Engineer: The target is acylphosphatase, a small enzyme that hydrolyses acyl phosphates. Its site spans several loops, the adjoining strands and the start of a helix, and our minibinder has 81 residues.

Target sequence: MAEGDGLVSVDYEVFGKVQGVFFRKHTQAQGKKLGVVGWVQNTDYGSVRGQIQGPTAKVRQLQEWLKKTGSPKSEIDRAEFRNEKKIARLEHSDFCIVK

Starting binder: SEEEKEKLKKVLRRLIKEKKENLKEVKKNLAKEKDEDDKDELRDDIKSIIKQIRRLEKLLTEGAAGFSAEELKQFYGALLQ

A model of the two together, with the target as the first chain:
């Protein structure tokens, strides 16, 4: 019925004015608030990337936040998502900022 | 083509300008910030932005030599659709 179907993993990358605006801190806070796990990292090219894992509905909420909201001073041009798959168990224990 | 190269250079000049403006703002915010964890995040952002500016200036003046196809895609993906 719903076991196993409830958890997904997705990779993401967000483009725009997303470094220097506490995007990583706010992404971590939003992820923790939603009860999802994963990580967020600055790239050497000005974007922010990471991975989200959790119940499908919660992952979708974070994806919408990454597309439309972001941190207060961010300016999001677009968000890309890749490698979505169902998972049997979470592969992270928290939502971490990776440096 | 030469037309495509000039369009790329125009985009690169605009991007470099925008990143320099962002860098100035982040440095200003760092000077005012009192929370040590927030300071560390801003310092990390400053390092990243400076590195990006240097790489973009190198691309503008020296062209694609010395950049992998993946690096070029990442720069274009970060700014262009």
């Amino acid at each position: 019925m719903a076991e196993g179907d409830g958890l997904v993993s997705v990779d993401y990358e967000v483009f725009g004015k997303v470094q220097g605006v506490f995007f990583r801190k706010h992404t971590q806070a939003q992820g923790k608030k939603l009860g999802v796990v994963g990580w967020v990292q600055n790239t050497d090219y000005g974007s922010v990337r990471g991975q989200i894992q959790g119940p499908t509905a919660k992952v979708r909420q974070l994806q919408e936040w990454l597309k439309k909201t972001g941190s207060p001073k961010s300016e999001i041009d677009r968000a890309e998502f890749r490698n979505e798959k169902k998972i049997a168990r979470l592969e992270h224990s928290d939502f971490c900022i990776v440096k | 083509s030469e037309e495509e190269k000039e369009k790329l250079k125009k985009v690169l000049r605009r991007l470099i300008k925008e990143k320099k403006e962002n860098l100035k703002e982040v440095k200003k915010n760092l000077a005012k910030e009192k929370d040590e964890d927030d300071k560390d995040e801003l310092r990390d952002d400053i390092k990243s932005i400076i590195k990006q500016i240097r790489r973009l200036e190198k691309l503008l003046t020296e062209g694609a030599a010395g950049f992998s196809a993946e690096e070029l895609k990442q720069f274009y993906g970060a700014l262009l659709q």

Analyst: Every structure and outcome here is a computational prediction judged at the interface, rather than a measurement. Binder helix 1 meets target Lys17, Gln19 and Gly20. Helix 2 runs from target Phe22, Arg24 and Lys25 to the loop carrying target Asp44 and Tyr45, while helix 3 reaches target Tyr45 and Arg78.

Engineer: The first trial changes binder asparagine 22 to histidine and arginine 55 to asparagine. Asn22 hydrogen-bonds to the backbone of target Gln19, and Arg55 forms a salt bridge with target Asp44. What happens?

Analyst: The modelled interface improves, and both edits enter the parent sequence, the best design so far. His22 keeps the hydrogen bond and adds packing against target Lys17, while Asn55 gives up the salt bridge. The added packing may outweigh that loss, though neither edit is tested alone.

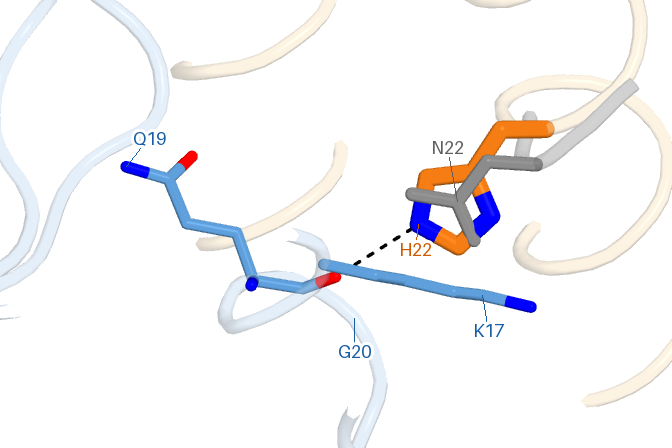
Asparagine 22 to histidine, with the old side chain gray, the new one orange, and target Lys17, Gln19 and Gly20 blue. In every panel, a dashed line is a polar contact in that particular model; a bond that most other predictions lack is treated as absent in the text.

Engineer: Next come lysine 19 to phenylalanine and leucine 79 to tyrosine. The old residues only graze target Gly46 and Tyr45, respectively.

Analyst: Predicted affinity increases greatly, and both edits are carried forward. Phe19 makes no consistent contact, but Tyr79 rests against target Lys17. An aromatic ring suits lysine's long hydrocarbon stem, which may explain the pair's gain.

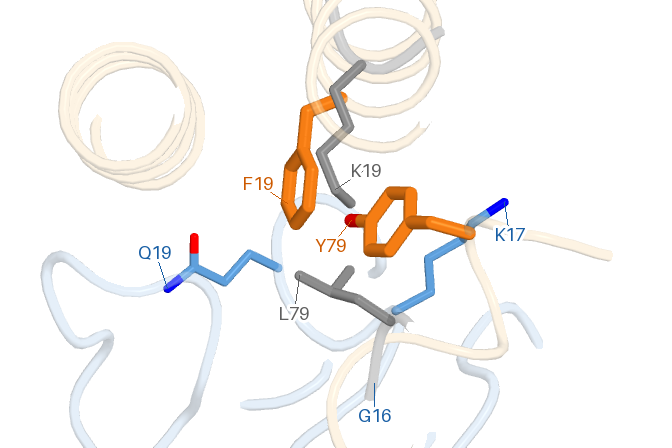
Leucine 79 to tyrosine and lysine 19 to phenylalanine, with target Gly16, Lys17 and Gln19, the old binder overlaid on the new pose.

Engineer: What about aspartate 40 to glutamate with alanine 78 to tryptophan? Asp40 brushes target Lys99, while Ala78 touches target Glu75 and hydrogen-bonds through its backbone to target Asp77.

Analyst: This variant comes out far behind in the prediction. Glu40 has no regular partner, and Trp78 lies against target Gly16 and Asp77 without the backbone bond. Its bulk may disturb how helix 3 sits.

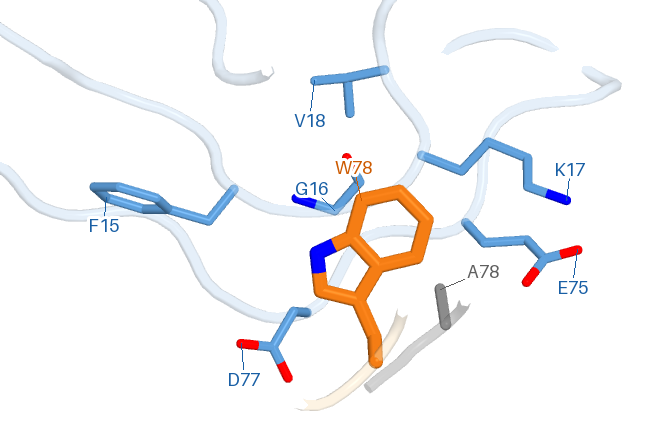
Alanine 78 to tryptophan, near target Gly16, Glu75 and Asp77.

Engineer: Take valine 26 to serine and glutamate 41 to tyrosine. Val26 covers target Gly20. Glu41 lies against target Phe22, hydrogen-bonds with target Arg24 and Lys25, and salt-bridges that arginine.

Analyst: The pair is expected to hurt considerably. Ser26 hardly reaches the glycine, and Tyr41 touches target Phe22, Lys25 and Ile97 without glutamate's polar bonds. Either loss could be responsible.

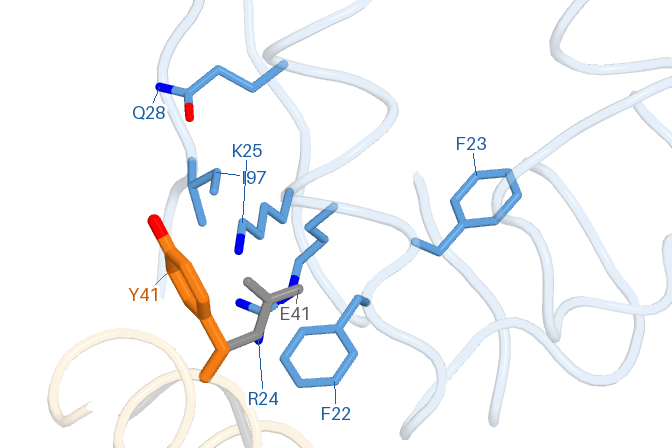
Glutamate 41 to tyrosine, beside target Phe22, Arg24, Lys25 and Ile97.

Engineer: And glutamate 41 to methionine with glutamine 52 to alanine? Glu41 has those same contacts, while Gln52 sits against target Tyr45 and Gly46 and bonds to the backbone of target Asp44 and Tyr45.

Analyst: Predicted affinity decreases. Met41 contacts target Phe22 and Ile97, and Ala52 contacts target Tyr45. Both positions lose their hydrogen bonds, suggesting that nonpolar contact is an incomplete substitute.

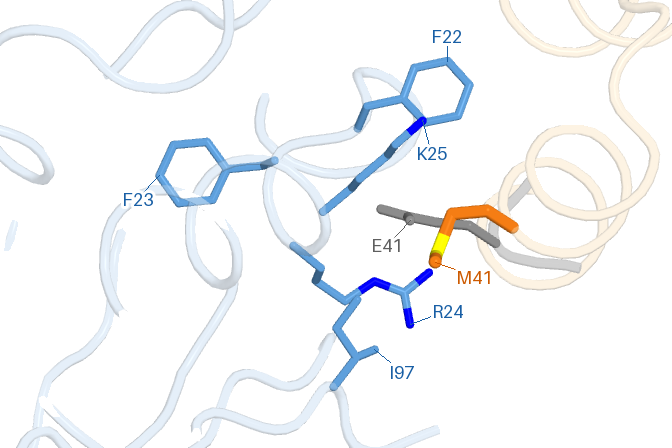
Glutamate 41 to methionine, with target Phe22, Arg24 and Ile97.

Engineer: Another trial pairs asparagine 55 to leucine with tyrosine 79 to leucine. In the parent sequence, Asn55 bonds to the backbone of target Asp44 and touches target Tyr45, and Tyr79 meets target Lys17.

Analyst: The modelled interface deteriorates sharply. Leu55 only skims its loop, and Leu79 turns to target Tyr45. Losing the hydrogen bond, the ring's contact with lysine, or both probably accounts for it.

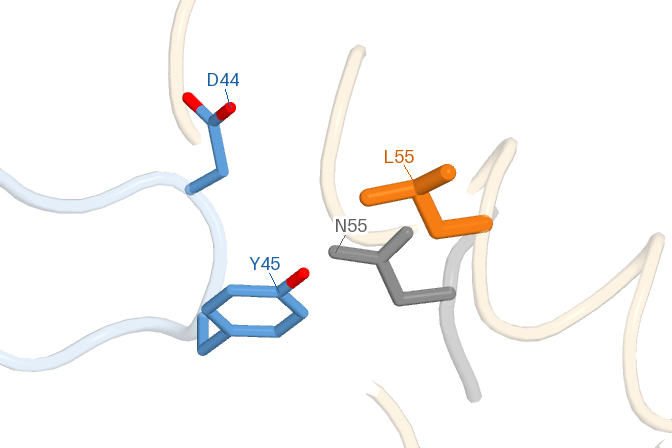
Asparagine 55 to leucine, facing target Asp44 and Tyr45.

Engineer: How do leucine 42 to phenylalanine and binder aspartate 44 to glutamate fare? The leucine touches target Phe22. The aspartate contacts target Lys99 and salt-bridges target Arg24.

Analyst: This is expected to be a much weaker binder. Phe42 still meets target Phe22, but Glu44 keeps only the lysine contact, and binder Glu41 also loses its bridge to target Arg24. Preserving charge is apparently insufficient when the geometry changes.

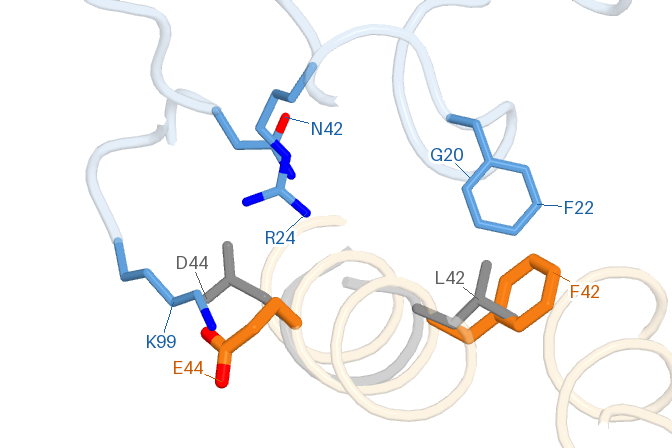
Aspartate 44 to glutamate and leucine 42 to phenylalanine, near target Phe22, Arg24 and Lys99.

Engineer: Consider binder aspartate 44 to serine and tyrosine 79 to glutamate, replacing partners of target Arg24 and Lys17, respectively.

Analyst: Predicted affinity decreases steeply. The pose shifts, Ser44 offers the arginine a hydrogen bond instead of a salt bridge, and Glu79 finds no lasting contact. An acid does not automatically pair with a nearby lysine, and both lost interactions may matter.

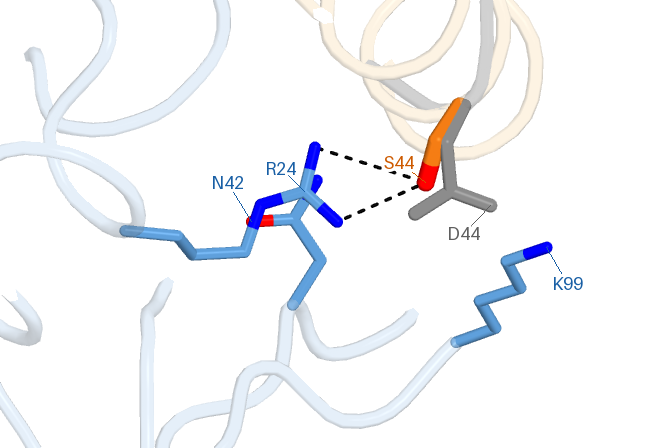
Aspartate 44 to serine, with target Arg24, Asn42 and Lys99.

Engineer: What of glutamate 41 to tryptophan and glutamine 52 to tryptophan? The originals bond around target Arg24 and Tyr45, respectively.

Analyst: They come out far behind in the prediction. Trp41 contacts target Phe22, Arg24 and Ile97, and Trp52 contacts target Tyr45 and Gly46. The polar bonds at both positions disappear and the binder moves, perhaps to accommodate the rings.

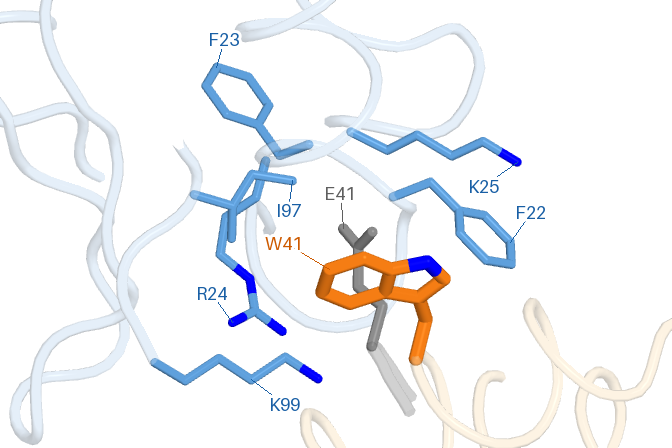
Glutamate 41 to tryptophan, among target Phe22, Arg24 and Ile97.

Engineer: Now aspartate 38 to tyrosine and glutamine 52 to tyrosine. Asp38 touches target Phe22 and salt-bridges target Lys25, while Gln52 holds the backbone around target Tyr45.

Analyst: These edits are expected to hurt. Tyr38 lies against target Phe22 and Lys25, and Tyr52 against target Tyr45 and Gly46, but the salt bridge and hydrogen bonds go. Binder Glu18 also approaches target Glu75, possibly adding repulsion.

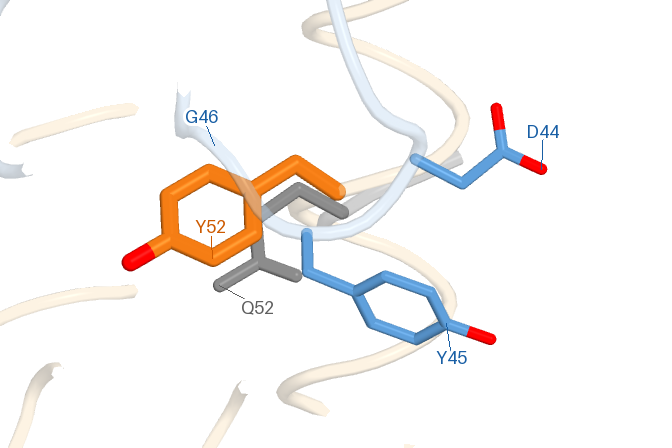
Glutamine 52 to tyrosine, beside target Asp44, Tyr45 and Gly46.

Engineer: What follows from lysine 51 to arginine and phenylalanine 75 to histidine? Lys51 salt-bridges target Asp44. Phe75 rests on target Phe15 and Arg78, with a bond between its backbone and that of target Gly16.

Analyst: Predicted affinity is essentially unchanged, so the parent sequence stays. Arg51 keeps contact without the bridge, and His75 preserves phenylalanine's interactions. This suggests that the bridge is dispensable and another flat ring can serve at 75.

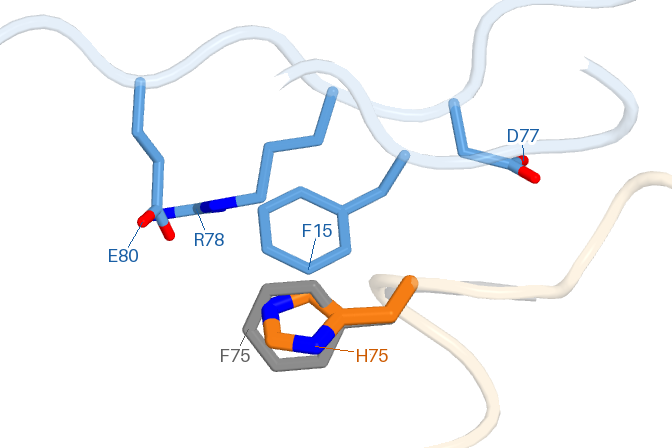
Phenylalanine 75 to histidine, near target Phe15 and Arg78.

Engineer: Next are aspartate 45 to lysine and tyrosine 76 to valine. Asp45 nestles against target Gln19, hydrogen-bonds to target Gly20 and Asn42, and salt-bridges target Arg24. Tyr76 bonds to the backbone of target Tyr45.

Analyst: The variant is expected to be a far weaker binder. It cannot be placed reliably on the target, so its contacts are unknown. A positive charge facing the arginine is a plausible cause, though Val76 may contribute.

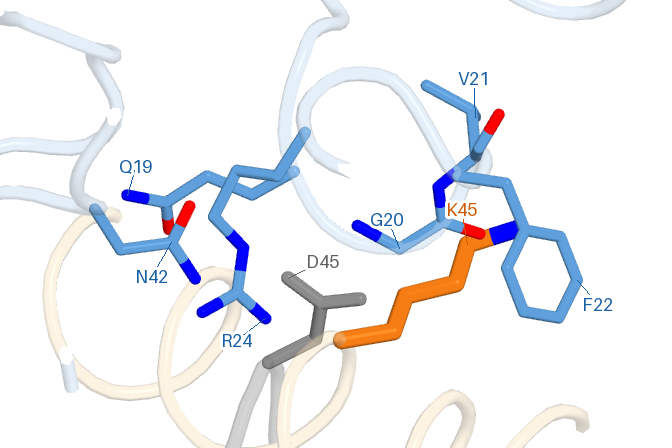
Aspartate 45 to lysine, overlaid on the earlier pose with target Gly20, Arg24 and Asn42.

Engineer: And glutamine 52 to phenylalanine with asparagine 55 to leucine? Both originals hydrogen-bond to the backbone of the loop carrying target Asp44 and Tyr45.

Analyst: The modelled interface deteriorates. Phe52 spreads over target Asp44, Tyr45 and Gly46, and Leu55 touches that tyrosine. Neither side chain can hydrogen-bond, which probably suits this exposed backbone poorly.

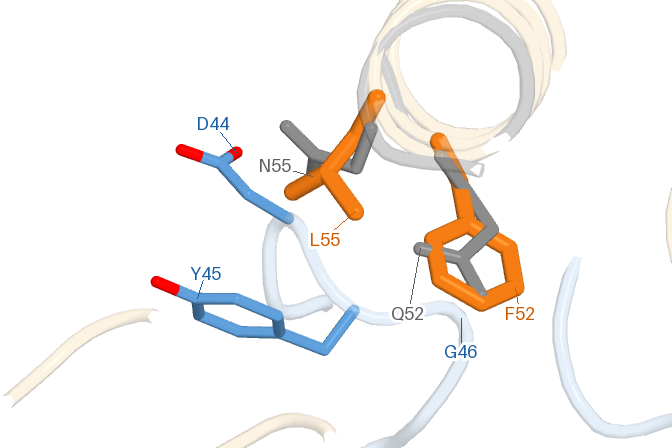
Glutamine 52 to phenylalanine and asparagine 55 to leucine, with target Asp44, Tyr45 and Gly46.

Engineer: How about isoleucine 49 to glutamine and tyrosine 76 to arginine? Ile49 leans on target Gln19, and Tyr76 bonds to the backbone of target Tyr45.

Analyst: The pair comes out behind in the prediction. Gln49 makes only glancing contact, and Arg76 has no stable partner. Binder Tyr79 picks up a bond to that same backbone, apparently without making up for the losses.

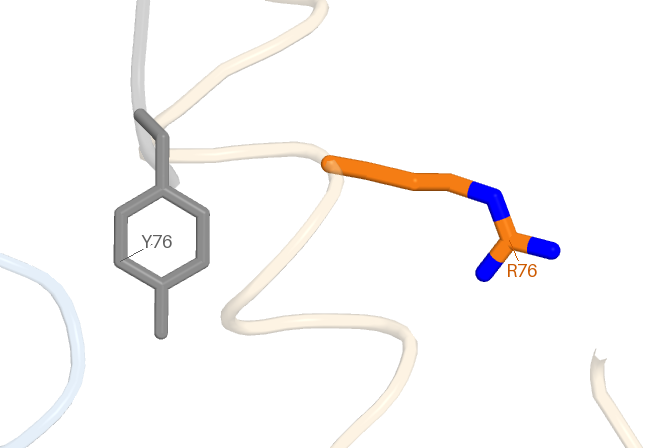
Tyrosine 76 to arginine, the old binder overlaid on the new pose, with no target residue near enough to draw.

Engineer: Take aspartate 45 to tryptophan and phenylalanine 75 to isoleucine. Asp45 links target Gly20, Arg24 and Asn42, while Phe75 contacts target Phe15, Gly16 and Arg78.

Analyst: These are expected to hurt badly. No dependable binding arrangement emerges. Tryptophan may be too large for aspartate's polar niche, but the effect of losing the ring at 75 cannot be separated out.

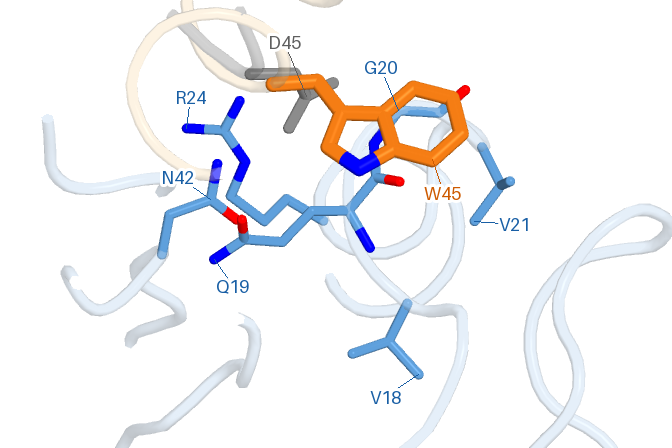
Aspartate 45 to tryptophan, overlaid on the earlier pose with target Gln19, Gly20, Arg24 and Asn42.

Engineer: What about asparagine 55 to lysine and tyrosine 76 to phenylalanine? The old side chains bond to the target backbone at Asp44 and Tyr45, respectively.

Analyst: Predicted affinity decreases greatly. The pose changes, Lys55 touches both target residues without forming a salt bridge, and Phe76 makes no persistent contact. The missing amide and hydroxyl may help position the binder.

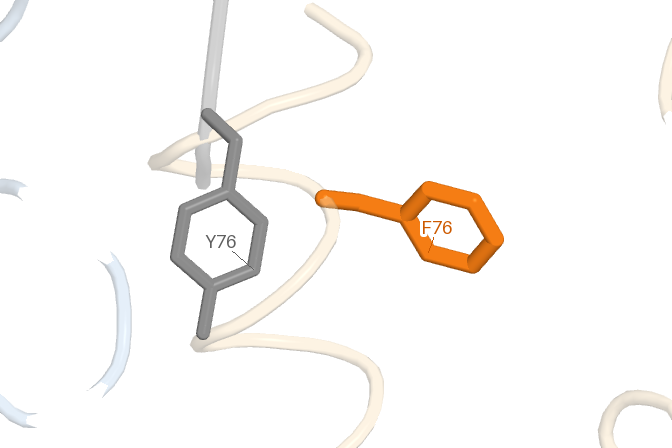
Tyrosine 76 to phenylalanine, the old binder overlaid on the new pose, with no target residue within drawing range.

Engineer: Then glycine 77 to isoleucine and alanine 78 to asparagine? Both originals bond through their backbones to target Asp77, and Ala78 touches target Glu75.

Analyst: That is expected to be a weaker binder. Both new residues contact target Phe15, Asn78 reaches target Tyr45, and the Ile77 backbone bonds to target Arg78. The bonds to target Asp77 vanish, suggesting that larger side chains reseat this segment.

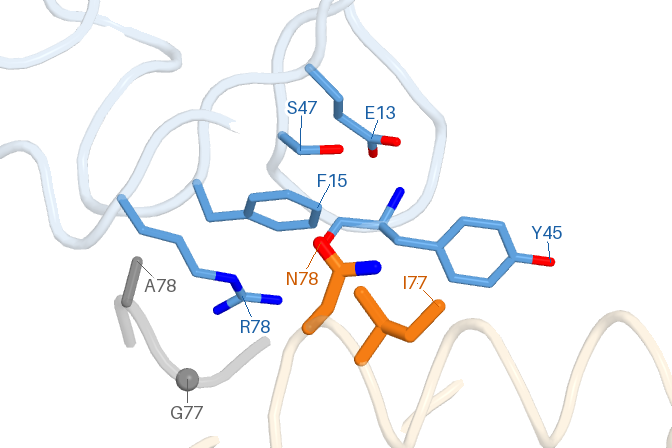
Glycine 77 to isoleucine and alanine 78 to asparagine, near target Phe15, Tyr45 and Arg78, the old binder overlaid on the new pose.

Engineer: How do aspartate 45 to glutamate and tyrosine 79 to glutamine compare? Asp45 bonds with target Gly20, Arg24 and Asn42, and Tyr79 lies against target Lys17.

Analyst: The modelled interface deteriorates severely. Glu45 retains aspartate's contacts, but binder Glu41 loses its hydrogen bonds to target Arg24 and Lys25, and Gln79 scarcely reaches target Lys17. The longer acid may displace its neighbour, or the missing ring may be the main cost.

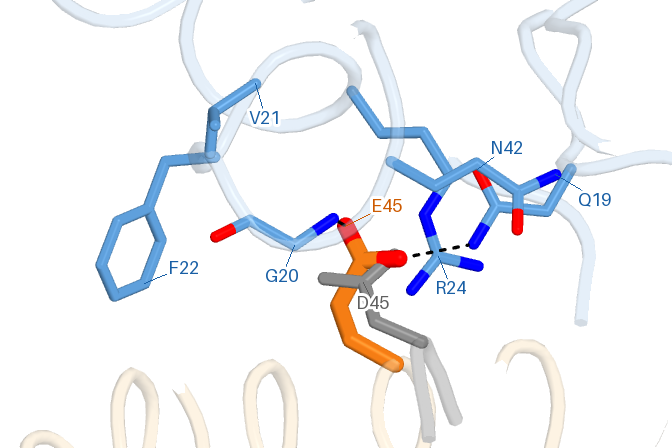
Aspartate 45 to glutamate, with target Gln19, Gly20, Arg24 and Asn42.

Engineer: Which design is best overall?

Analyst: The parent sequence from the second trial, carrying Phe19, His22, Asn55 and Tyr79. It comes out far ahead of the start in the prediction, with a confidently modelled interface.

Final binder: SEEEKEKLKKVLRRLIKEFKEHLKEVKKNLAKEKDEDDKDELRDDIKSIIKQIRNLEKLLTEGAAGFSAEELKQFYGAYLQ

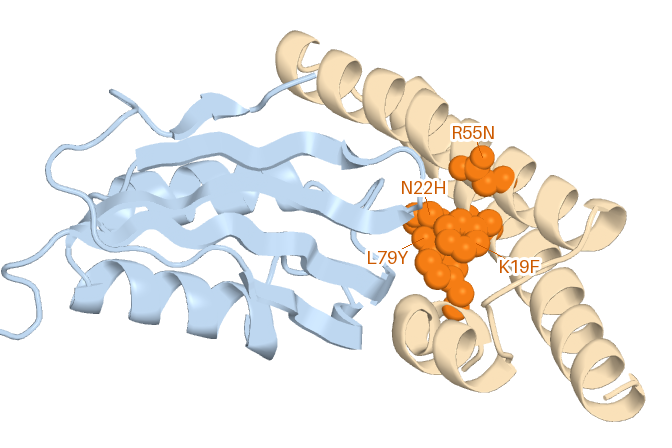
The whole final complex, with the target pale blue, the binder pale orange and side chains that differ from the start as orange spheres.

Engineer: So what does this target want from a binder?

Analyst: Because the edits come in pairs, individual preferences are inferences. The predictions favor an acidic cluster of binder Glu41, Asp44 and Asp45 around target Arg24, with binder Asp38 pairing with target Lys25. They favor hydrogen-bonding side chains, binder Gln52, Asn55 and Tyr76, along the backbone of target Asp44 and Tyr45.

For packing, they favor rings at binder 22 and 79 against target Lys17, and phenylalanine or histidine at 75 against target Phe15. Binder Val26, Leu42 and Ile49 supply nonpolar cover for the loop from target Gln19 to Phe22, while small residues at binder 77 and 78 seem to let the backbone reach target Asp77.

They disfavor bulk or positive charge at binder 45, lengthening the aspartates at binder 44 and 45, and trading well-placed polar bonds for hydrophobic surface.